Researcher: The target is the ribonuclease VapC from a Candidatus Bathyarchaeota archaeon: MKILDTSVIIGILRGDSELKKLIEKLKGEEVATTVLTYFEIFSRIYHRNLKNEERMVRRMLRLMPILDFDEVAADKASEIMGKLLKIGKPINVIDAMISGIALANGIEEIITKDGDFKVIEEVCDELKINILNHQILRP

The starting nanobody is: QVQLVESGGGLVQPGGSLRLSCAASRSISDFRAVGWYRQAPGKERESVASHFFSYLILYADSVKGRFTISRDNAKNTVYLQMNSLKPEDTAVYYCTTMDRETFELSWGQGTQVTVSS

In silico complex, binder last:
């Protein structure tokens, strides 16, 4: 099982064609998202009254596990952020929390469009951060 | 308005297979999502499988590994291959689409699938 972060879910909602090759590589893999991605997306939906986007995202999330942020996830996220702070490379709080959810559920891979996520690999050997960046994938 | 016509339903024994088809009256590349829902007697309608744009396929947990959604853009047709059928899969199956621009949902008339000895 792999986690799709907020940036990937938003890209899917917009129909971004650049996601096609990455998602085709996930064929046969189970994917999940998190309550934090739910929070980020629906905060904007409710702020901007985005009824159309709400309809699509609810349809998609009915077919996808939405992983919780519990005490185990909080401890794992705190450990990651603490280590990143020690090396002077803190990340967005939500991204650290998503990584904690991954570790709490035994999930080894997070798929994101956010390159800042990659720094987690410097302090966590259990997670692979797969960044969707077509320019980097074309050596 | 899009018209959706399902076919391929029927009576099958447990462990059997069926392939449902859904012919659309316009190009299925025009949709944000195409998919299948089902409704068993006395139960709420539930999503079975969805194909979002051309690249993301998701399944309900109850059908993962047994059902496969696919599409043929040249024929404007969406398929649901159902293998290892169980009595719990007995329902009316509906093809659905979501319009790319309006997000409007369209539904077919449904096709009955009955899994019984």
């Amino acid at each position: 099982m792999k986690i799709l972060d907020t940036s990937v879910i938003i890209g899917i909602l917009r129909g971004d064609s650049e996601l096609k090759k990455l998602i085709e590589k996930l064929k046969g893999e189970e994917v999940a998202t998190t309550v934090l991605t739910y929070f980020e997306i629906f905060s904007r939906i409710y702020h901007r009254n985005l009824k159309n986007e709400e309809r699509m995202v609810r349809r998609m999330l009915r077919l996808m596990p939405i992983l919780d942020f519990d005490e185990v996830a909080a401890d794992k996220a705190s450990e990651i952020m603490g280590k990143l702070l020690k090396i002077g490379k803190p990340i967005n709080v939500i991204d650290a929390m998503i990584s904690g959810i991954a570790l709490a559920n035994g999930i080894e891979e997070i798929i994101t469009k956010d390159g800042d996520f990659k720094v987690i690999e410097e302090v966590c050997d259990e997670l692979k951060i797969n960044i969707l960046n077509h320019q980097i994938l074309r050596p | 308005q899009v018209q959706l016509v399902e076919s391929g339903g029927g009576l099958v024994q447990p462990g059997g297979s069926l392939r449902l088809s859904c012919a659309a009256s316009r190009s299925i590349s025009d949709f944000r999502a195409v998919g299948w829902y089902r409704q068993a007697p006395g139960k709420e309608r539930e999503s079975v499988a969805s194909h979002f744009f051309s690249y993301l396929i998701l399944y309900a947990d109850s059908v993962k590994g047994r059902f496969t959604i696919s599409r043929d853009n040249a024929k404007n047709t969406v398929y649901l291959q159902m293998n290892s059928l169980k009595p719990e899969d007995t329902a009316v199956y509906y093809c659905t689409t979501m319009d790319r621009e309006t997000f409007e949902l369209s539904w077919g008339q449904g096709t009955q699938v009955t899994v019984s000895s």

Where do they meet?

Modeller: On a mostly helical surface of the target, where I12, L13, L19, I23, M56, M60, L63 and M64 offer hydrophobic contact and K20, R55, R59 and R62 carry positive charge. Numbering runs sequentially along each chain, without an antibody scheme. The structures and all effects on binding are computed, not measured.

Researcher: The first step is R32K. In the binder's CDR1, R32 hydrogen-bonds to the backbone of target L13 and rests against M56. What does lysine do?

Modeller: The calculation strongly disfavors it and cannot place the binder reliably. Positive charge alone is apparently insufficient; lysine may miss the broad, flat end of arginine.

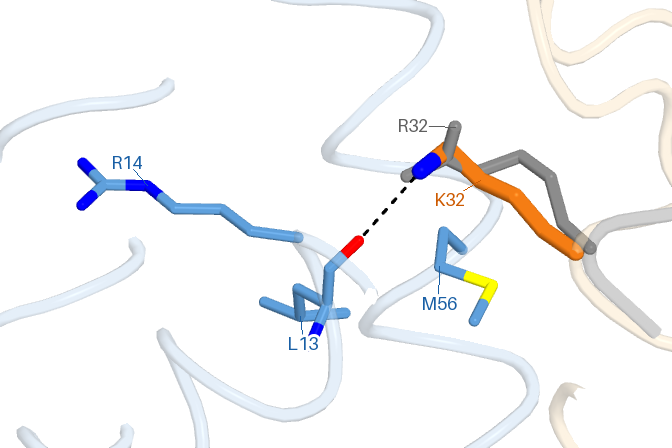
R32K near target L13, R14 and M56, with the old side chain gray, the new one orange and target residues blue. The close-ups each come from a single predicted structure, whose polar contacts are dashed; the text counts only contacts that most of the models share.

Researcher: What about T97V in CDR3? The threonine only grazes target R59.

Modeller: It is disfavored. Valine makes no consistent target contact, and although binder F52 and F103 find new ones, the hydrogen bonds from R32 to target L13 and from T96 to target R59 disappear. The threonine may help shape the loop.

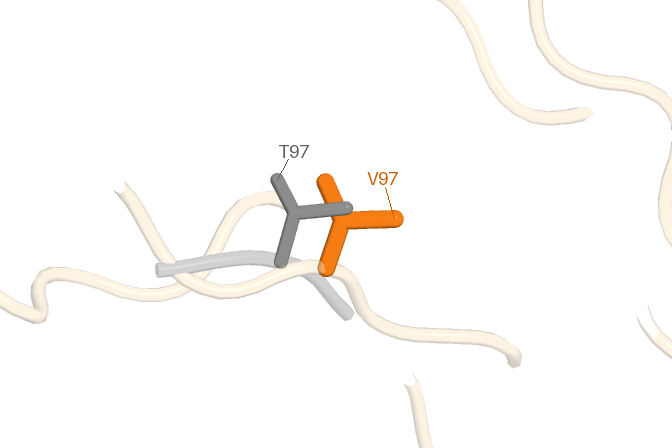
T97V, with no target residue close enough to draw.

Researcher: L58 in CDR2 lies against target M60, L63 and M64. How does L58R fare?

Modeller: It is heavily disfavored, and no dependable binding arrangement emerges. Burying a charge among those hydrophobic side chains is probably costly.

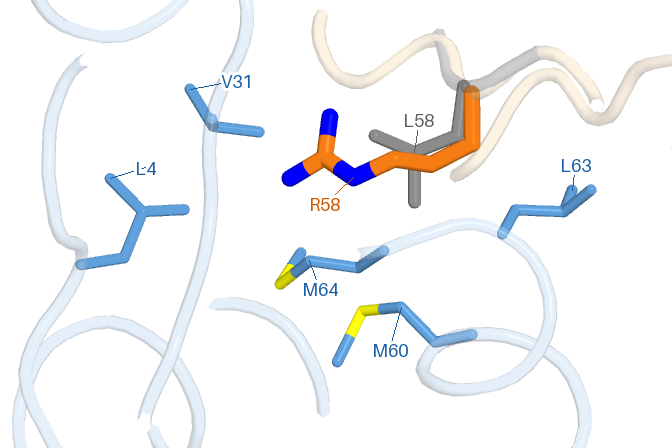
L58R superimposed on the earlier pose, with target L4, V31, M60, L63 and M64.

Researcher: Take F52Y/L56I, both in CDR2. F52 touches target R59 and M60, while L56 touches I12 and I23.

Modeller: The calculation comes down hard against the pair, leaving the binder's position uncertain. An added hydroxyl or a differently branched side chain could spoil the fit, but this step cannot separate them.

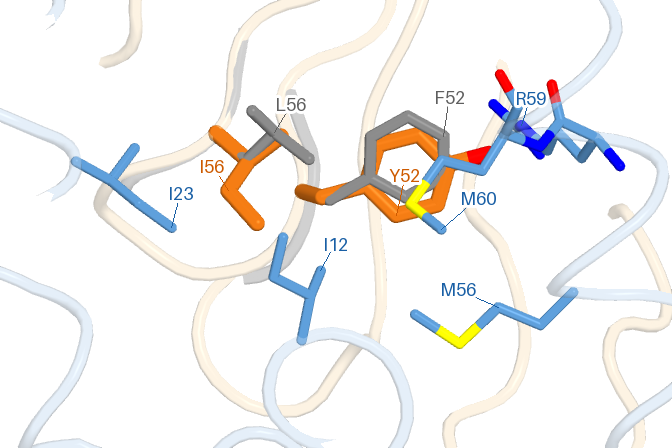
F52Y/L56I superimposed on the earlier pose, with target I12, I23, M56, R59 and M60.

Researcher: And F52Y alone, at that same contact with R59 and M60?

Modeller: It is neither favored nor disfavored, so the starting sequence remains the working design. Tyrosine meets target M56 and M60 and hydrogen-bonds to the M60 backbone. That points to L56I as the trouble in the pair, at least alongside Y52.

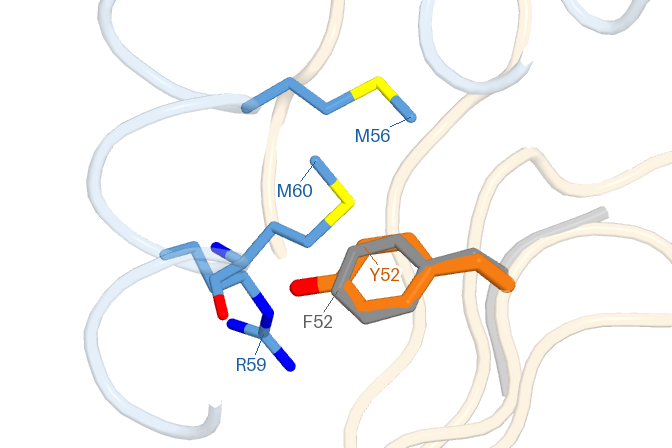
F52Y with target M56, R59 and M60.

Researcher: What does R32D do in place of the arginine that contacts target L13 and M56?

Modeller: This is sharply disfavored, with no trustworthy complex predicted. A short, negative side chain probably can neither cover M56 nor donate the backbone hydrogen bond.

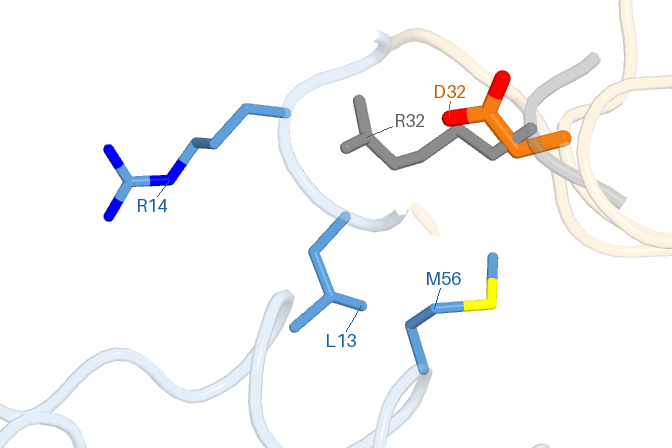
R32D with target L13, R14 and M56.

Researcher: F53 in CDR2 sits against target G15 and M56. Does F53Y change anything?

Modeller: The calculation is indifferent, and it is not kept. Tyrosine retains those contacts and hydrogen-bonds to the target's L13 backbone, while framework K64 forms a salt bridge with target E30. New polar contacts may only repay the cost of displacing water.

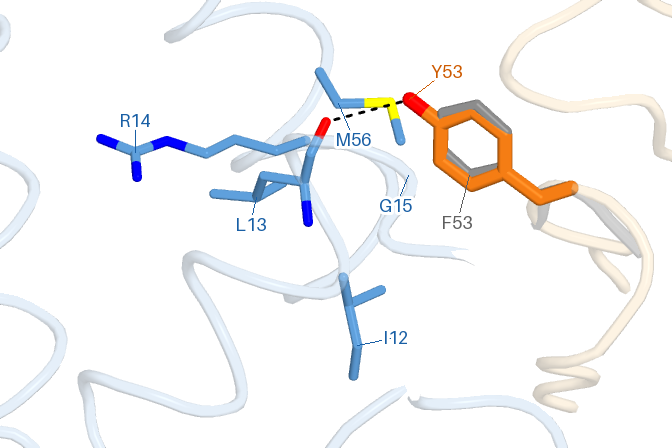
F53Y with target I12, L13, R14, G15 and M56.

Researcher: Next is Y59R in CDR2, where the tyrosine just brushes target L63.

Modeller: That is strongly disfavored, and the model settles on no reliable placement. So slight a contact does not explain this. The tyrosine may support the nanobody itself, or more positive charge may suit this basic site poorly.

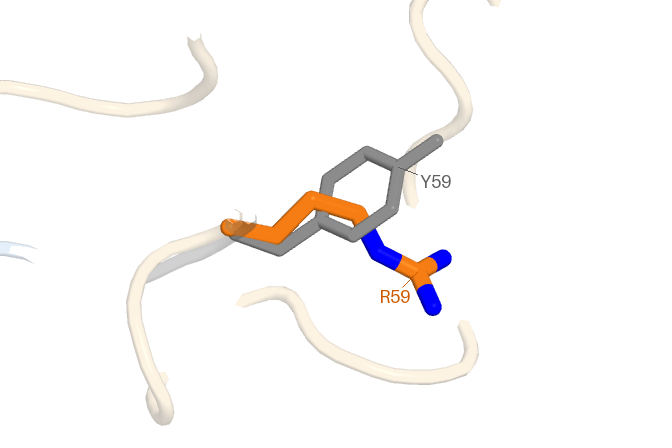
Y59R, with no target residue near enough to show.

Researcher: How about F52I, removing the ring that touches target R59 and M60?

Modeller: The outcome is about even, so F52 stays. Isoleucine contacts target M56 and M60, binder S47 reaches target R62, and the K64 bridge to target E30 appears again. A sizeable hydrophobic side chain seems sufficient here, even without a ring.

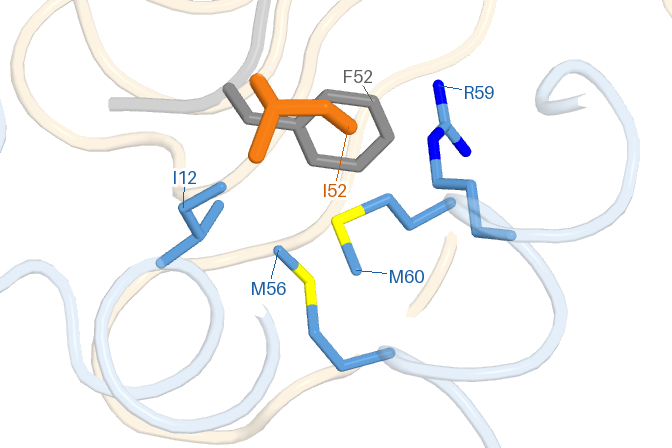
F52I with target I12, M56, R59 and M60.

Researcher: L105 in CDR3 leans on target R55. What comes of L105E?

Modeller: The calculation strongly favors it, and it enters the working design. Glutamate forms a salt bridge with target R59. Binder T96 adds a backbone hydrogen bond to that arginine, and F52 gains contact with target M56. An acid plausibly complements these arginines better than leucine does.

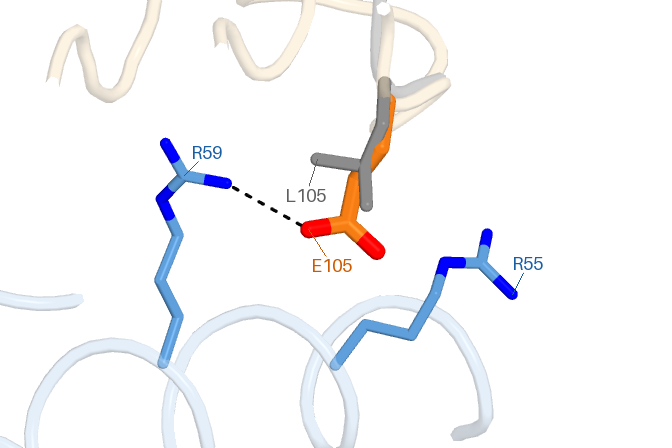
L105E with target R55 and R59.

Researcher: On that background comes A33I/S54L. A33 in CDR1 contacts target R59, and S54 in CDR2 skims K20.

Modeller: Together they are disfavored by a wide margin. I33 still touches R59, but L54 has no lasting target contact, and the newly gained F52 and T96 interactions vanish. Crowding near R59 or an exposed leucine could be responsible; neither is isolated.

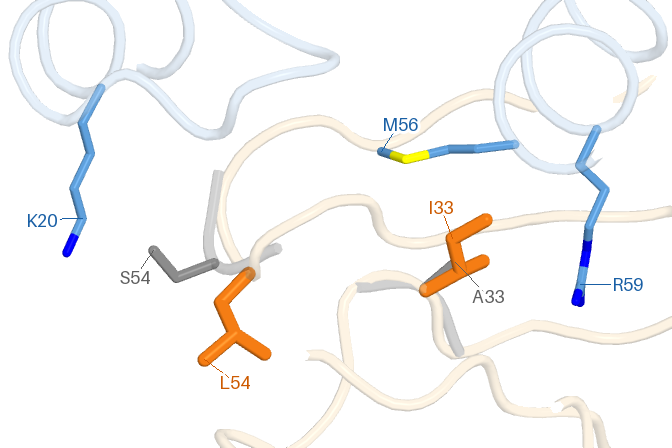
A33I/S54L with target K20, M56 and R59.

Researcher: What if that serine at the fringe of target K20 changes alone, as S54D?

Modeller: This is favored and joins L105E in the working design. Aspartate lies against K20 and forms a salt bridge with it, while binder Y55 gains contact with target L19. Pairing opposite charges is again the likely benefit.

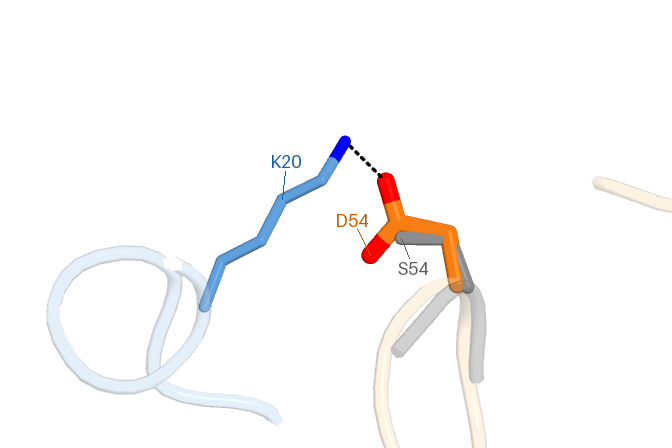
S54D with target K20.

Researcher: In the working design, L58 touches target L63 and M64. What about L58S?

Modeller: It is heavily disfavored. Serine keeps only the L63 contact, and binder Y55 loses its hydrogen bond to the target's D16 backbone. Taken with L58R, this suggests the patch needs hydrophobic cover.

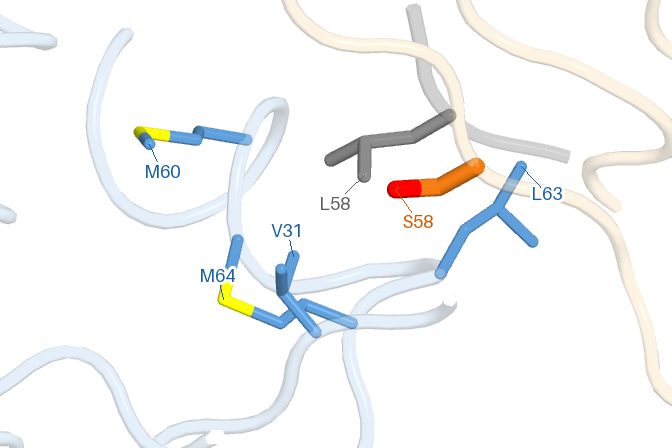
L58S with target V31, M60, L63 and M64.

Researcher: Consider R32F/F53N. R32 still bonds to the target's L13 backbone and touches M56, while F53 now lies against R14 and G15.

Modeller: The calculation favors the pair, and both are carried forward. F32 rests on target L13 and M56, and N53 hydrogen-bonds to the I12 backbone. Binder F52 trades target M56 for L63, M98 reaches R59, and the F103 backbone bonds to R55. The two positions may be exchanging hydrophobic and polar roles, but neither can be credited alone.

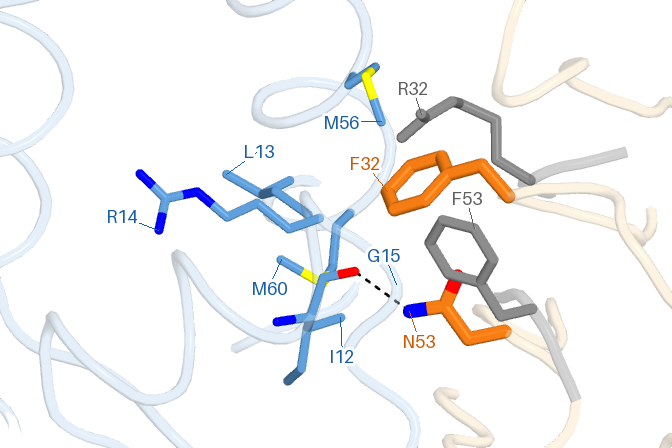
R32F/F53N with target I12, L13, R14, G15, M56 and M60.

Researcher: F52 now spans target R59, M60 and L63. How does F52V compare?

Modeller: It is disfavored. Valine reaches only M60. Binder Y37 and T96 gain hydrogen bonds, but L56 leaves target I23 and F103 loses its bond to R55. Valine is probably too small, although isoleucine was tolerated on an earlier background.

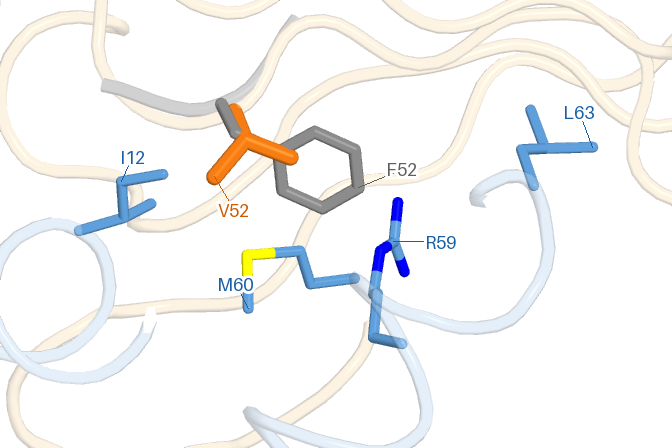
F52V with target I12, R59, M60 and L63.

Researcher: M98 in CDR3 lies against target R55, M56 and R59. And M98L?

Modeller: The calculation has no real preference, so methionine stays. Leucine touches the same residues, and binder F32, T96 and E105 pick up contacts without a net benefit. Similar hydrophobic bulk appears to serve equally well.

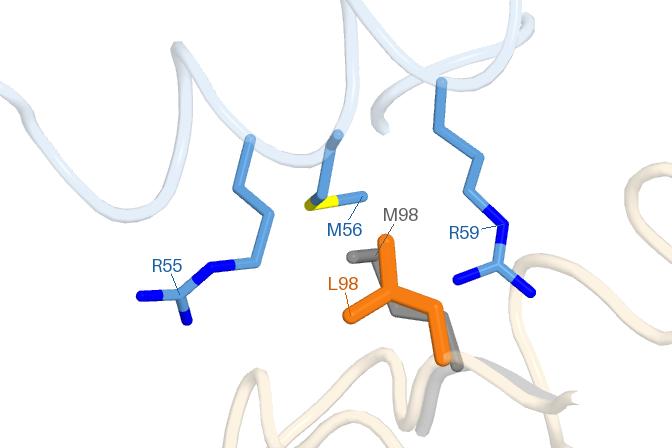
M98L with target R55, M56 and R59.

Researcher: What about L58Y/F103A? L58 covers target L63 and M64. F103 in CDR3 touches N52 and M56, and its backbone bonds to R55.

Modeller: The combination is strongly disfavored. Y58 loses M64, while A103 touches N52 and R55 but loses M56 and the hydrogen bond. Binder Y37 and Y55 find new contacts, yet A33 and T96 lose theirs with target R59, and L56 leaves I23. An oversized tyrosine, the missing ring or both could be to blame.

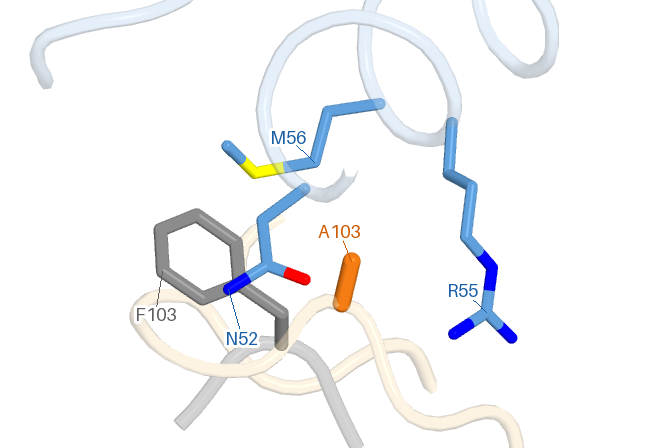
F103A with target N52, R55 and M56.

Researcher: F32 rests on target L13 and M56. What does F32L do?

Modeller: The calculation disfavors it sharply. Leucine touches the same residues, binder E105 gains target R55, and F52 loses L63, which hardly explains so large a drop. Since lysine and aspartate also fare badly here, a large side chain with a flat end, as in arginine or phenylalanine, may be what fits.

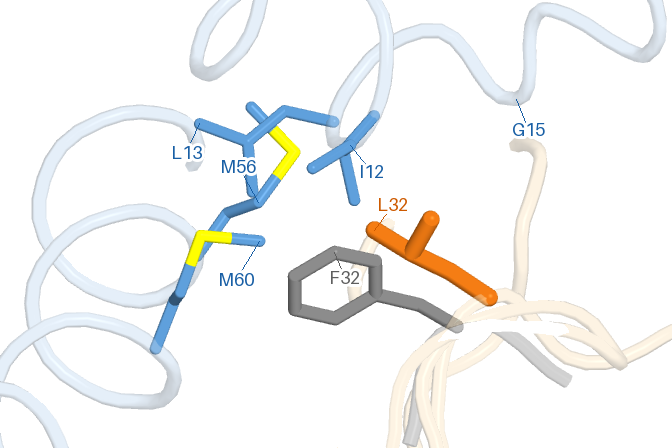
F32L with target I12, L13, G15, M56 and M60.

Researcher: Which design comes out best overall?

Modeller: The one carrying R32F/F53N/S54D/L105E, which is strongly favored over the start and has a confidently predicted interface: QVQLVESGGGLVQPGGSLRLSCAASRSISDFFAVGWYRQAPGKERESVASHFNDYLILYADSVKGRFTISRDNAKNTVYLQMNSLKPEDTAVYYCTTMDRETFEESWGQGTQVTVSS

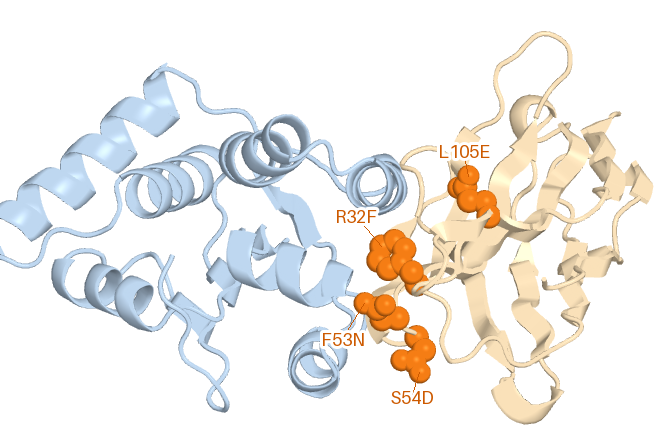
The whole final complex, with the target pale blue, the binder pale orange and side chains that differ from the start as orange spheres.

Researcher: So what does this target want from a binder?

Modeller: The predictions favor a well-fitted hydrophobic center with acids beside the target's positive charges. Binder F32 covers target L13 and M56, paired with N53 bonding to the I12 backbone. Position 52 needs substantial hydrophobic bulk over M60, and leucines at 56 and 58 suit the I12/I23 and L63/M64 patches. Y55 bonds to the D16 backbone and lies along L19, K20 and I23. Methionine or leucine at 98, together with F103, covers the region around R55 and M56.

Glutamate at 105, facing target R59, gives the largest predicted improvement. Aspartate at 54 is also favored, though its bridge to K20 is not evident in the final model. Binder T96 hydrogen-bonds to R59, R100 bonds to the L13 backbone, and K64 pairs with E30.

The predictions argue against lysine, aspartate or leucine at 32, valine at 52, and arginine or serine at 58. They also disfavor T97V and Y59R, even though the original residues make little contact with the target.